A nanobody against a Vibrio tetratricopeptide repeat protein

The starting design is a 113-residue nanobody that lies across a mostly helical surface of its target, a tetratricopeptide repeat protein from Vibrio. Every structure and binding outcome described here comes from computational prediction rather than measurement.

Target sequence: MKRALSNKHQFWALHVVATSKQYIGDYDEATSVFIQSQAFATELYLSFSYQHLGKLYVEQGRLKEAESLFNTALNIRKKYDKPLLKASTLKALEGLNALREHGTRSADEP

Starting nanobody sequence: QVQLQESGGGLVQPGGSLRLSCAASGTIVSKTNMGWYRQAPGKERELVASITDDGVTLYAESVEGRFTISRDNVKNTLYLQMNSLKPEDTAMYYCRDQNTGSWGQGTQVTVSS

Modelled complex:
Amino acid sequence: MKRALSNKHQFWALHVVATSKQYIGDYDEATSVFIQSQAFATELYLSFSYQHLGKLYVEQGRLKEAESLFNTALNIRKKYDKPLLKASTLKALEGLNALREHGTRSADEP
Amino acid sequence: QVQLQESGGGLVQPGGSLRLSCAASGTIVSKTNMGWYRQAPGKERELVASITDDGVTLYAESVEGRFTISRDNVKNTLYLQMNSLKPEDTAMYYCRDQNTGSWGQGTQVTVSS
């Protein structure tokens, strides 16, 4: 089916829109578009959505939910044996923990 | 083979409530990422709500605060509680196993003014 073949394209198109919104500080719209992208995501691609939603939830002060979203992304990335993606998520979790206990920390993106 | 069967749709007045069910076989609902999607006439299918294998829930902005996704591991069933329904919620609602990409056949929800 043509729509099945286009799912990867549609996911990445929405992902680019969402990361662009995130970059310019339109965090509410970025969050909405990352959630939209799940309509087209399978397995590994979900980990990109969950990672970015985790970061945006940090920015909204929803730290417990952000931790869960990062852990979800990490579990997918472990399943697919992606060490660089795993390291990116582990760094995001480290930054979240520092923010919760000792103040603001600069976040690096995957 | 994953099989998903939605039920609980129907006709309801604005402000009403419905609970959709998705009975699953060939997959364990509590161990996979699951979602509810909807498609209104002439529109693209969209995500309504999803729940991760560890229980984190996500909602489309248009339904947040009104809809609740949940699951029952004893019945191996995914739920969507829909409260404060609006005419714009009128759509065919689908259950999906996000890990396998499998879809149910859908259940119609119609909210008439």

Numbering runs sequentially along each chain, without an antibody scheme. Much of the interface comes from CDR2. Its S50 hydrogen bonds to target Q38 and its D54 to target T72, while T52 rests against target Y50 and T72, V56 against target S68 and L69, and L58 against target Y50 and L53. N33 of CDR1 and Q98 of CDR3 both meet target L46, and R96 of CDR3 hydrogen bonds to the backbone of target A39. The framework joins in too: L47 covers target I35, and Y37 lies against target A39 while bonding to the backbone of target Q38. Each mutant is built on the best design so far, the reference, and compared with it.

The first mutant, L58F with Q98F, ranks far worse than the starting design. L58 sits against target Y50 and L53, and Q98 against target L46, but with phenylalanine at both positions there is no reliable binding mode. These partners are largely hydrophobic, so the trouble may be the size and shape of one or both rings.

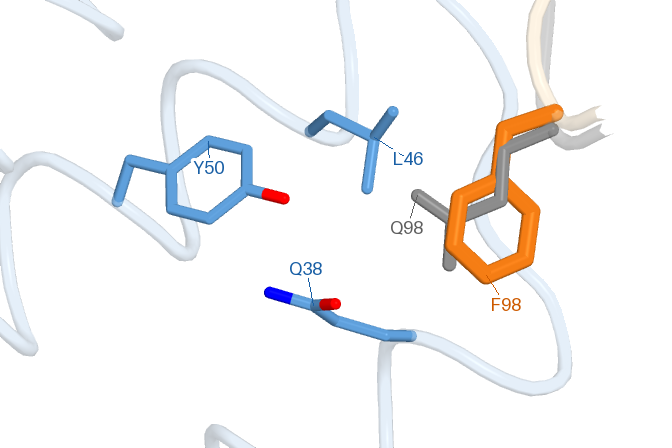
Q98F is overlaid on the reference pose, with the old side chain in gray, the new one in orange, and target Q38, L46 and Y50 in blue. Each close-up shows one of several predicted models, with close polar atoms joined by dashes; a bond that most other predictions lack is treated as absent in the text.

T52V and V56L together sharply reduce predicted binding. The original residues lie along target Y50, T72, S68 and L69, and the mutant cannot be placed with confidence. Valine trades threonine's hydroxyl for a methyl group and leucine adds just one carbon to valine, which suggests that this part of CDR2 is sensitive to small changes in polarity or volume.

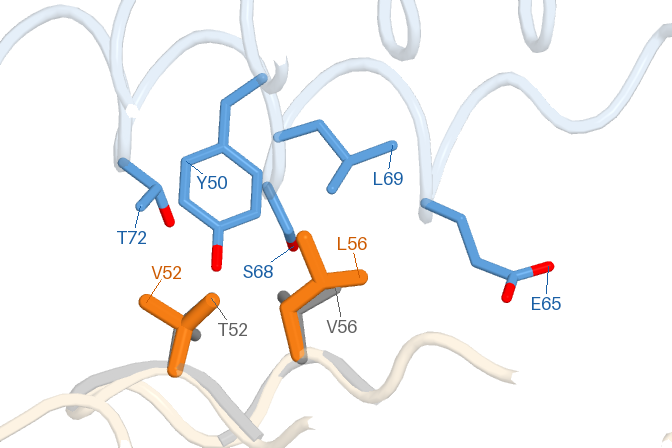
T52V and V56L are superimposed on the reference pose beside target Y50, E65, S68, L69 and T72.

With I28T in CDR1 and T57K in CDR2, the design ranks better. Neither position keeps a consistent contact with the target, before or after. Contacts appear elsewhere, as binder D54 settles against target S68 and the backbone of binder N99 hydrogen bonds to target K79. An indirect effect on the loops is possible, but the substituted residues' own contacts do not explain the gain. Both substitutions are carried forward in the new reference.

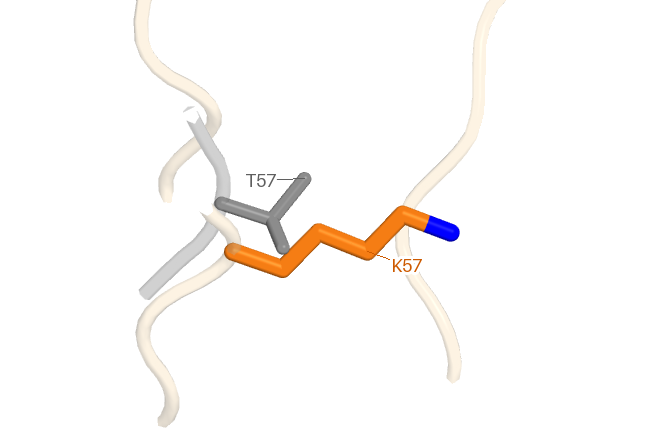
T57K is shown with no target residue near enough to be drawn.

Combining T52W with T100Y is expected to reduce affinity greatly. In the reference, T52 leans on target Y50 and T100 only grazes target E43, whereas the mutant has no well-defined position on the target. An indole may be too large for the space threonine occupies, although the tyrosine could contribute as well.

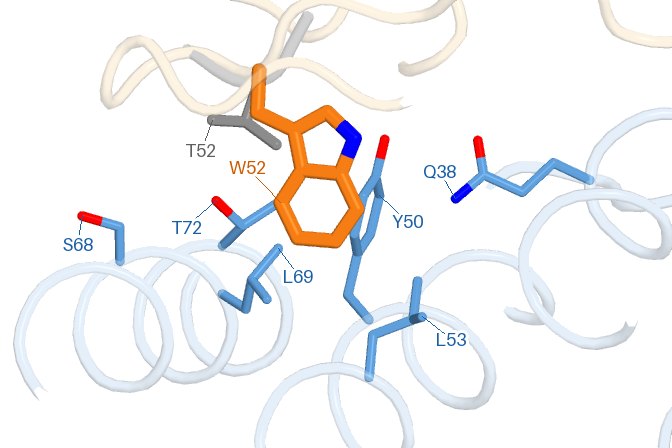
T52W is laid onto the reference pose among target Q38, Y50, L53, L69 and T72.

The N33F and V56T mutant underperforms badly in silico. N33 now makes only light contact with target Y50, T72 and I76, and V56 lies against target L69. No dependable complex emerges after the change. Phenylalanine could crowd the gap beside CDR1, or threonine could put a hydroxyl where the target leucine is better served by a methyl group.

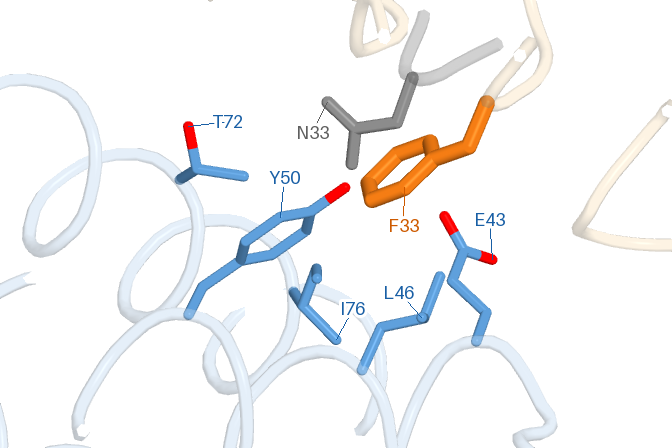
N33F is shown with target E43, L46, Y50, T72 and I76.

T52F paired with T100S ranks far worse. The contacts at stake are again those of T52 with target Y50 and, marginally, T100 with target E43, and the mutant's placement is uncertain. Serine is a mild change at a peripheral site, so I suspect the ring at position 52, though the pair does not isolate it.

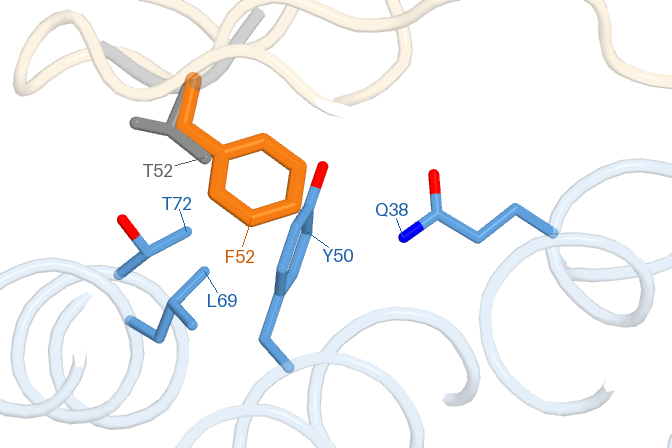
T52F is overlaid on the reference pose near target Q38, Y50, L69 and T72.

Predicted binding falls steeply with Q98G and T100Y, both in CDR3. In this reference, Q98 hydrogen bonds to target Q38 and Y50 while lying against target L46. Glutamine suits such a mixed site, offering an amide to polar partners and methylene groups to a leucine. Glycine has neither and also loosens the backbone, which may explain the lack of a convincing pose, although T100Y could share the blame.

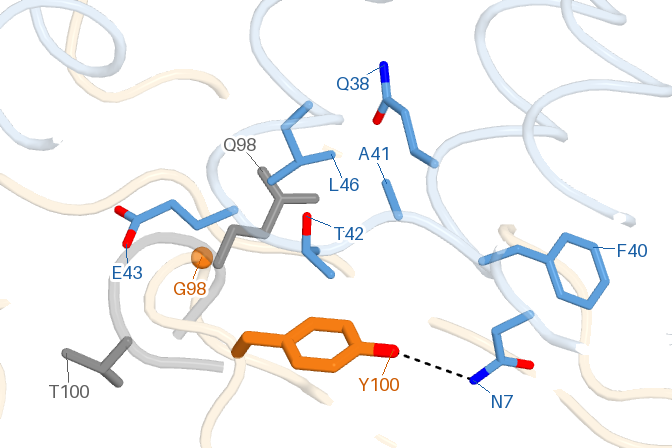
Q98G and T100Y appear with target residues including Q38, F40, E43 and L46.

The mutant carrying D54E and R96D also ranks far below the reference. D54 contacts target S68 and R96 hydrogen bonds to the backbone of target A41, but their replacements cannot be reliably located. Aspartate lacks the reach and the donor groups that let arginine bond to a backbone carbonyl, and glutamate pushes the charge at position 54 farther out. Either could disturb the fit.

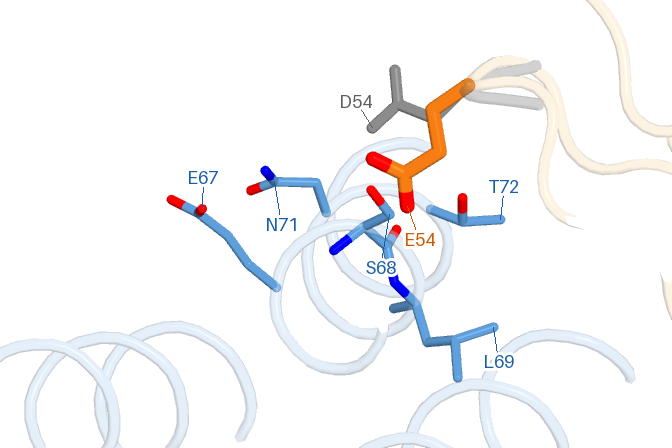
D54E is superimposed on the reference pose beside target E67, S68, L69, N71 and T72.

For T52F with V56F, a large loss of affinity is expected. The two small, branched side chains normally meet target Y50 and L69 respectively, and the double phenylalanine mutant finds no clear docking arrangement. Added hydrophobic surface helps only where there is room, and CDR2 may already sit too close to the helices to admit these rings.

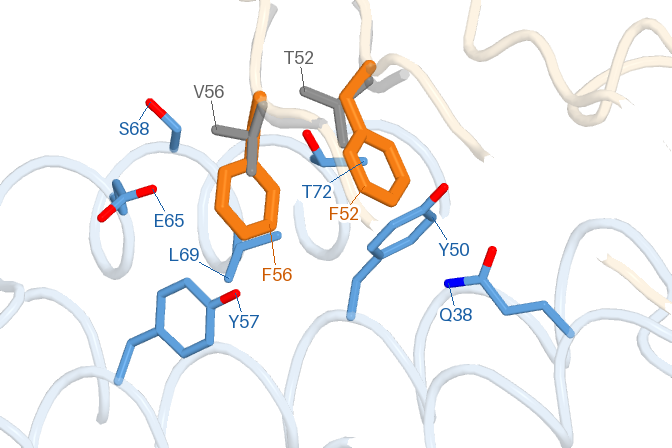
T52F and V56F are laid onto the reference pose with target residues including Y50, Y57, L69 and T72.

D53F and L58I together leave predicted binding much reduced. Binder D53 skims target T72 and N75, while L58 rests on target I35 and Y50, and the mutant yields no trustworthy interface. Replacing a small charged residue with a ring could upset the loop. Isoleucine keeps leucine's volume but branches nearer the backbone, which might also spoil the packing.

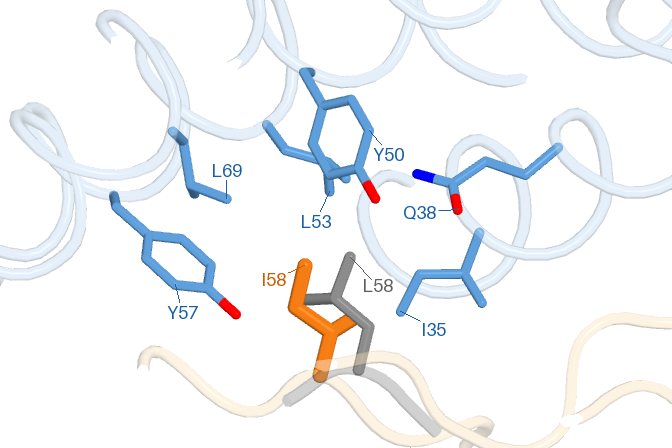
L58I is shown among target I35, Q38, Y50, L53, Y57 and L69.

S50D combined with L58F strongly underperforms the reference in silico. Binder S50 hydrogen bonds to target Q38, close to where L58 meets target I35 and Y50. The mutant's pose is unresolved, so the cause is a matter of inference: burying a carboxylate in place of a hydroxyl is usually costly, and the phenylalanine may be too broad.

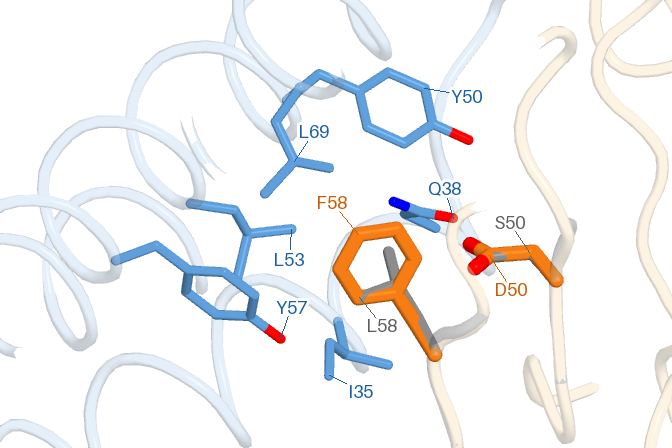
S50D and L58F are overlaid on the reference pose near target I35, Q38, Y50 and L53.

The CDR3 pair N99A and G101Q ranks far better. Beforehand, N99 and G101 make backbone hydrogen bonds to target K79 and E43 respectively. Afterward, A99 only brushes target E43 and K79, and Q101 lightly touches target A41 and T42. These looser contacts do not account for the improvement. Replacing asparagine and glycine, which both tolerate unusual backbone angles, might favor a loop shape that suits the rest of the interface. Neither substitution can be credited alone, and both join I28T and T57K in the reference.

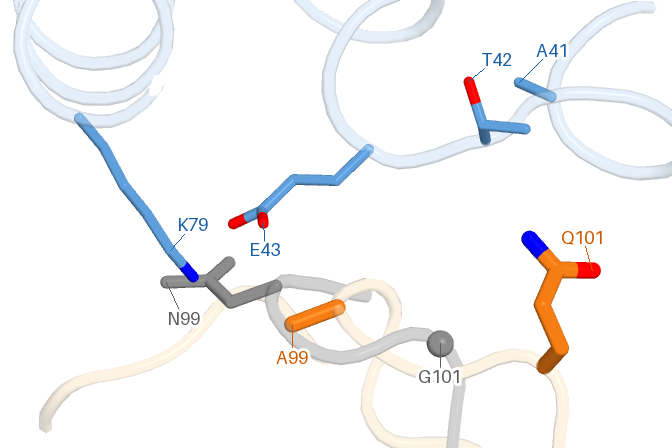
N99A and G101Q are shown beside target A41, T42, E43 and K79.

Against this reference, T52Y with D54Y is expected to reduce affinity severely. T52 fits against target Y50 and T72, and D54 both touches and hydrogen bonds to target S68. With the tyrosines there is no credible bound arrangement. Tyrosine can hydrogen bond too, but its hydroxyl sits at the far end of a ring and would probably overshoot partners this close.

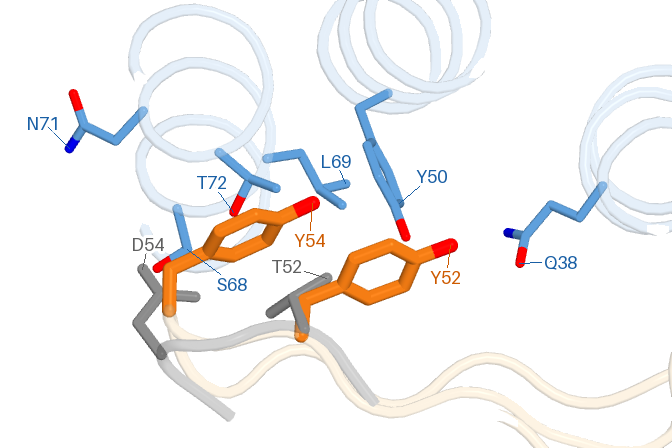
T52Y and D54Y are superimposed on the reference pose with target residues including Y50, S68 and T72.

N33A together with R96I ranks far worse. By now N33 lies against target Y50, and R96 has only glancing contacts with target Q38, A39 and A41. The mutant cannot be confidently docked. Alanine may leave a gap beside the target tyrosine, and a branched hydrophobic residue may sit poorly at the base of CDR3.

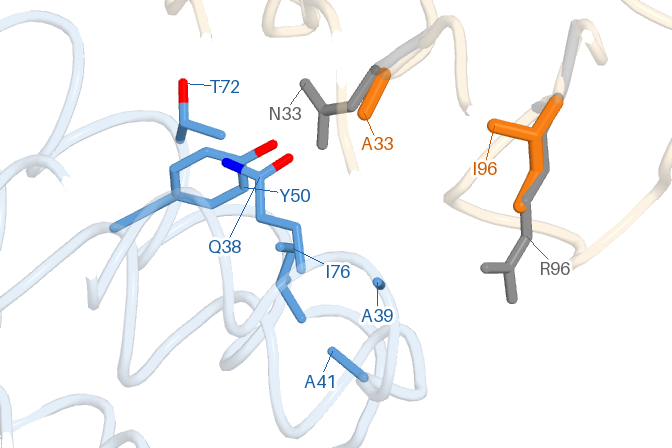
N33A and R96I are laid onto the reference pose near target Q38, A39, A41, Y50, T72 and I76.

With R96L and A99H, predicted binding is greatly reduced. R96 is only loosely in touch with the target around A39, as is binder A99 with target E43 and K79, yet the mutant has no settled pose. Such faint contacts explain little. The arginine may matter through its charge or by supporting the loop, or histidine may be awkward at position 99.

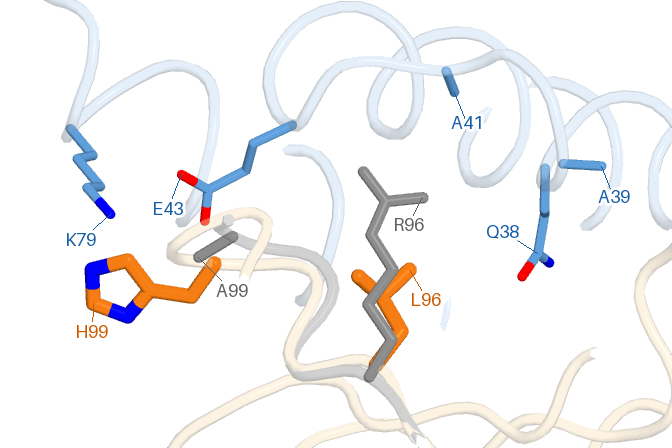
R96L and A99H are overlaid on the reference pose beside target Q38, A39, A41, E43 and K79.

The L58I and R96Q mutant underperforms by a wide margin in silico. L58 contacts target I35 and R96 skirts target Q38, A39 and A41, and no reliable interface survives their replacement. Glutamine keeps position 96 polar but is shorter and uncharged. That difference, the altered branching at position 58, or both could be responsible.

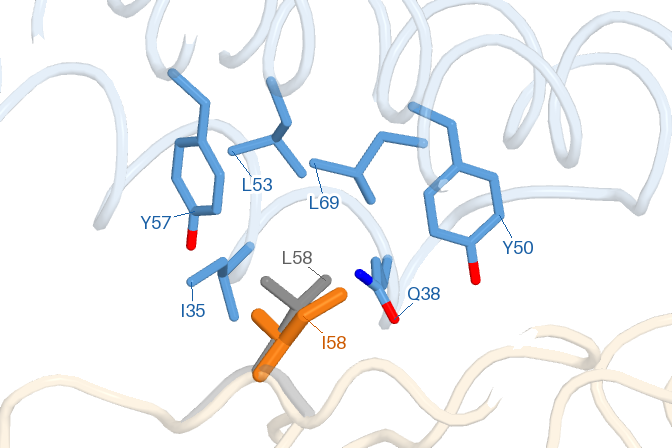
L58I is superimposed on the reference pose among target I35, Q38, Y50 and L53.

S50N with Y59I leaves predicted binding essentially unchanged. Where binder S50 bonds to target Q38, N50 bonds to target Y50, and position 59 just grazes target I35 with either side chain. Elsewhere, binder V56 gains contact with target E65, L58 with target L53, and the A99 backbone bonds to target K79. In return, target T72 loses its packing with binder T52 and its hydrogen bond with binder D53. The gains and losses seem to cancel, and neither substitution is kept.

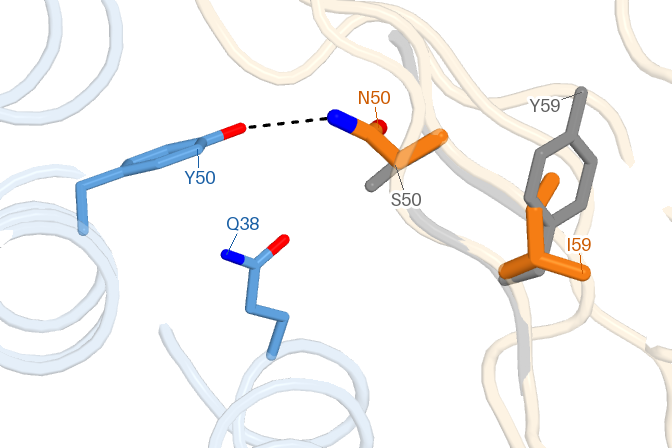
S50N and Y59I are shown with target Q38 and Y50.

Introducing S50Y and D54H gives a mutant that ranks far worse. It replaces the side chains that hydrogen bond to target Q38 and S68, and its binding mode is uncertain. Since asparagine can be accommodated at binder position 50, tyrosine may simply be too big, though histidine could also be a poor substitute for the aspartate.

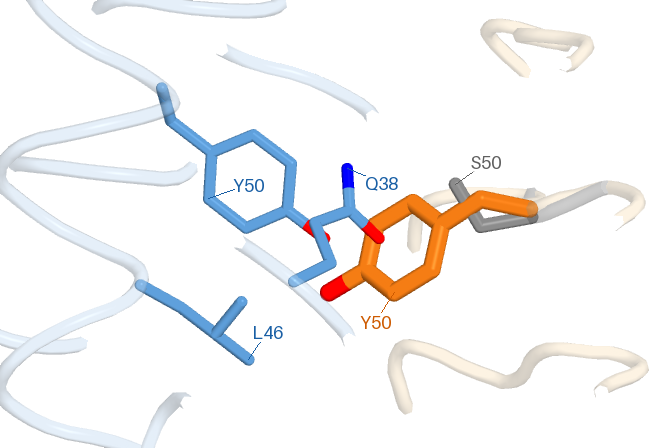
S50Y is laid onto the reference pose near target Q38, L46 and Y50.

The best design overall carries I28T, T57K, N99A and G101Q. It ranks far better than the start, and its interface is predicted with confidence.

Final nanobody sequence: QVQLQESGGGLVQPGGSLRLSCAASGTTVSKTNMGWYRQAPGKERELVASITDDGVKLYAESVEGRFTISRDNVKNTLYLQMNSLKPEDTAMYYCRDQATQSWGQGTQVTVSS

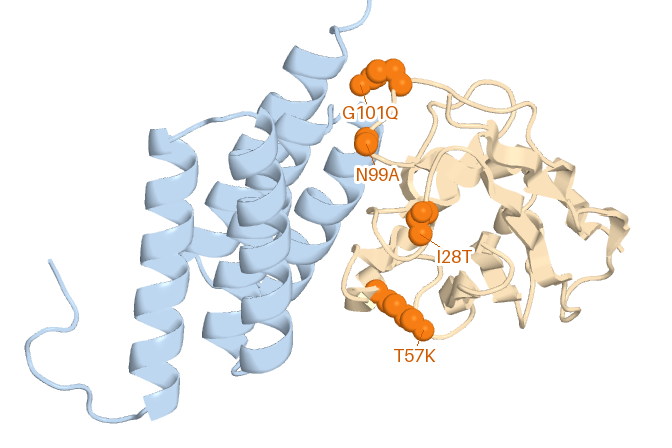
The whole final complex is shown with the target in pale blue, the binder in pale orange, and side chains that differ from the start as orange spheres.

On this target, the predictions favor a binder that lays modestly sized side chains closely against the helices. In CDR2, that means a small neutral hydrogen-bonding residue at position 50, threonine at 52 against target Y50 and T72, and aspartates at 53 and 54 bonding to target T72 and S68. Aliphatic V56 and L58 cover target L69 and I35. Binder N33 also meets target Y50, and Q98 bonds to target Q38 and Y50 while lying on target L46. The framework completes the surface, with Y37 on target A39, E44 on target F40, and L47 on target I35 and Q38.

The predictions disfavor mutants that put aromatic rings into the central loop positions, add a charge at 50, reshape 56 or 58, or give up R96 or Q98. Because the substitutions come in pairs, each of these single-position preferences is an inference. The predicted gains come from keeping the central side chains and changing residues that touch the target little or only through the backbone, with threonine and lysine at 28 and 57, and alanine and glutamine at 99 and 101.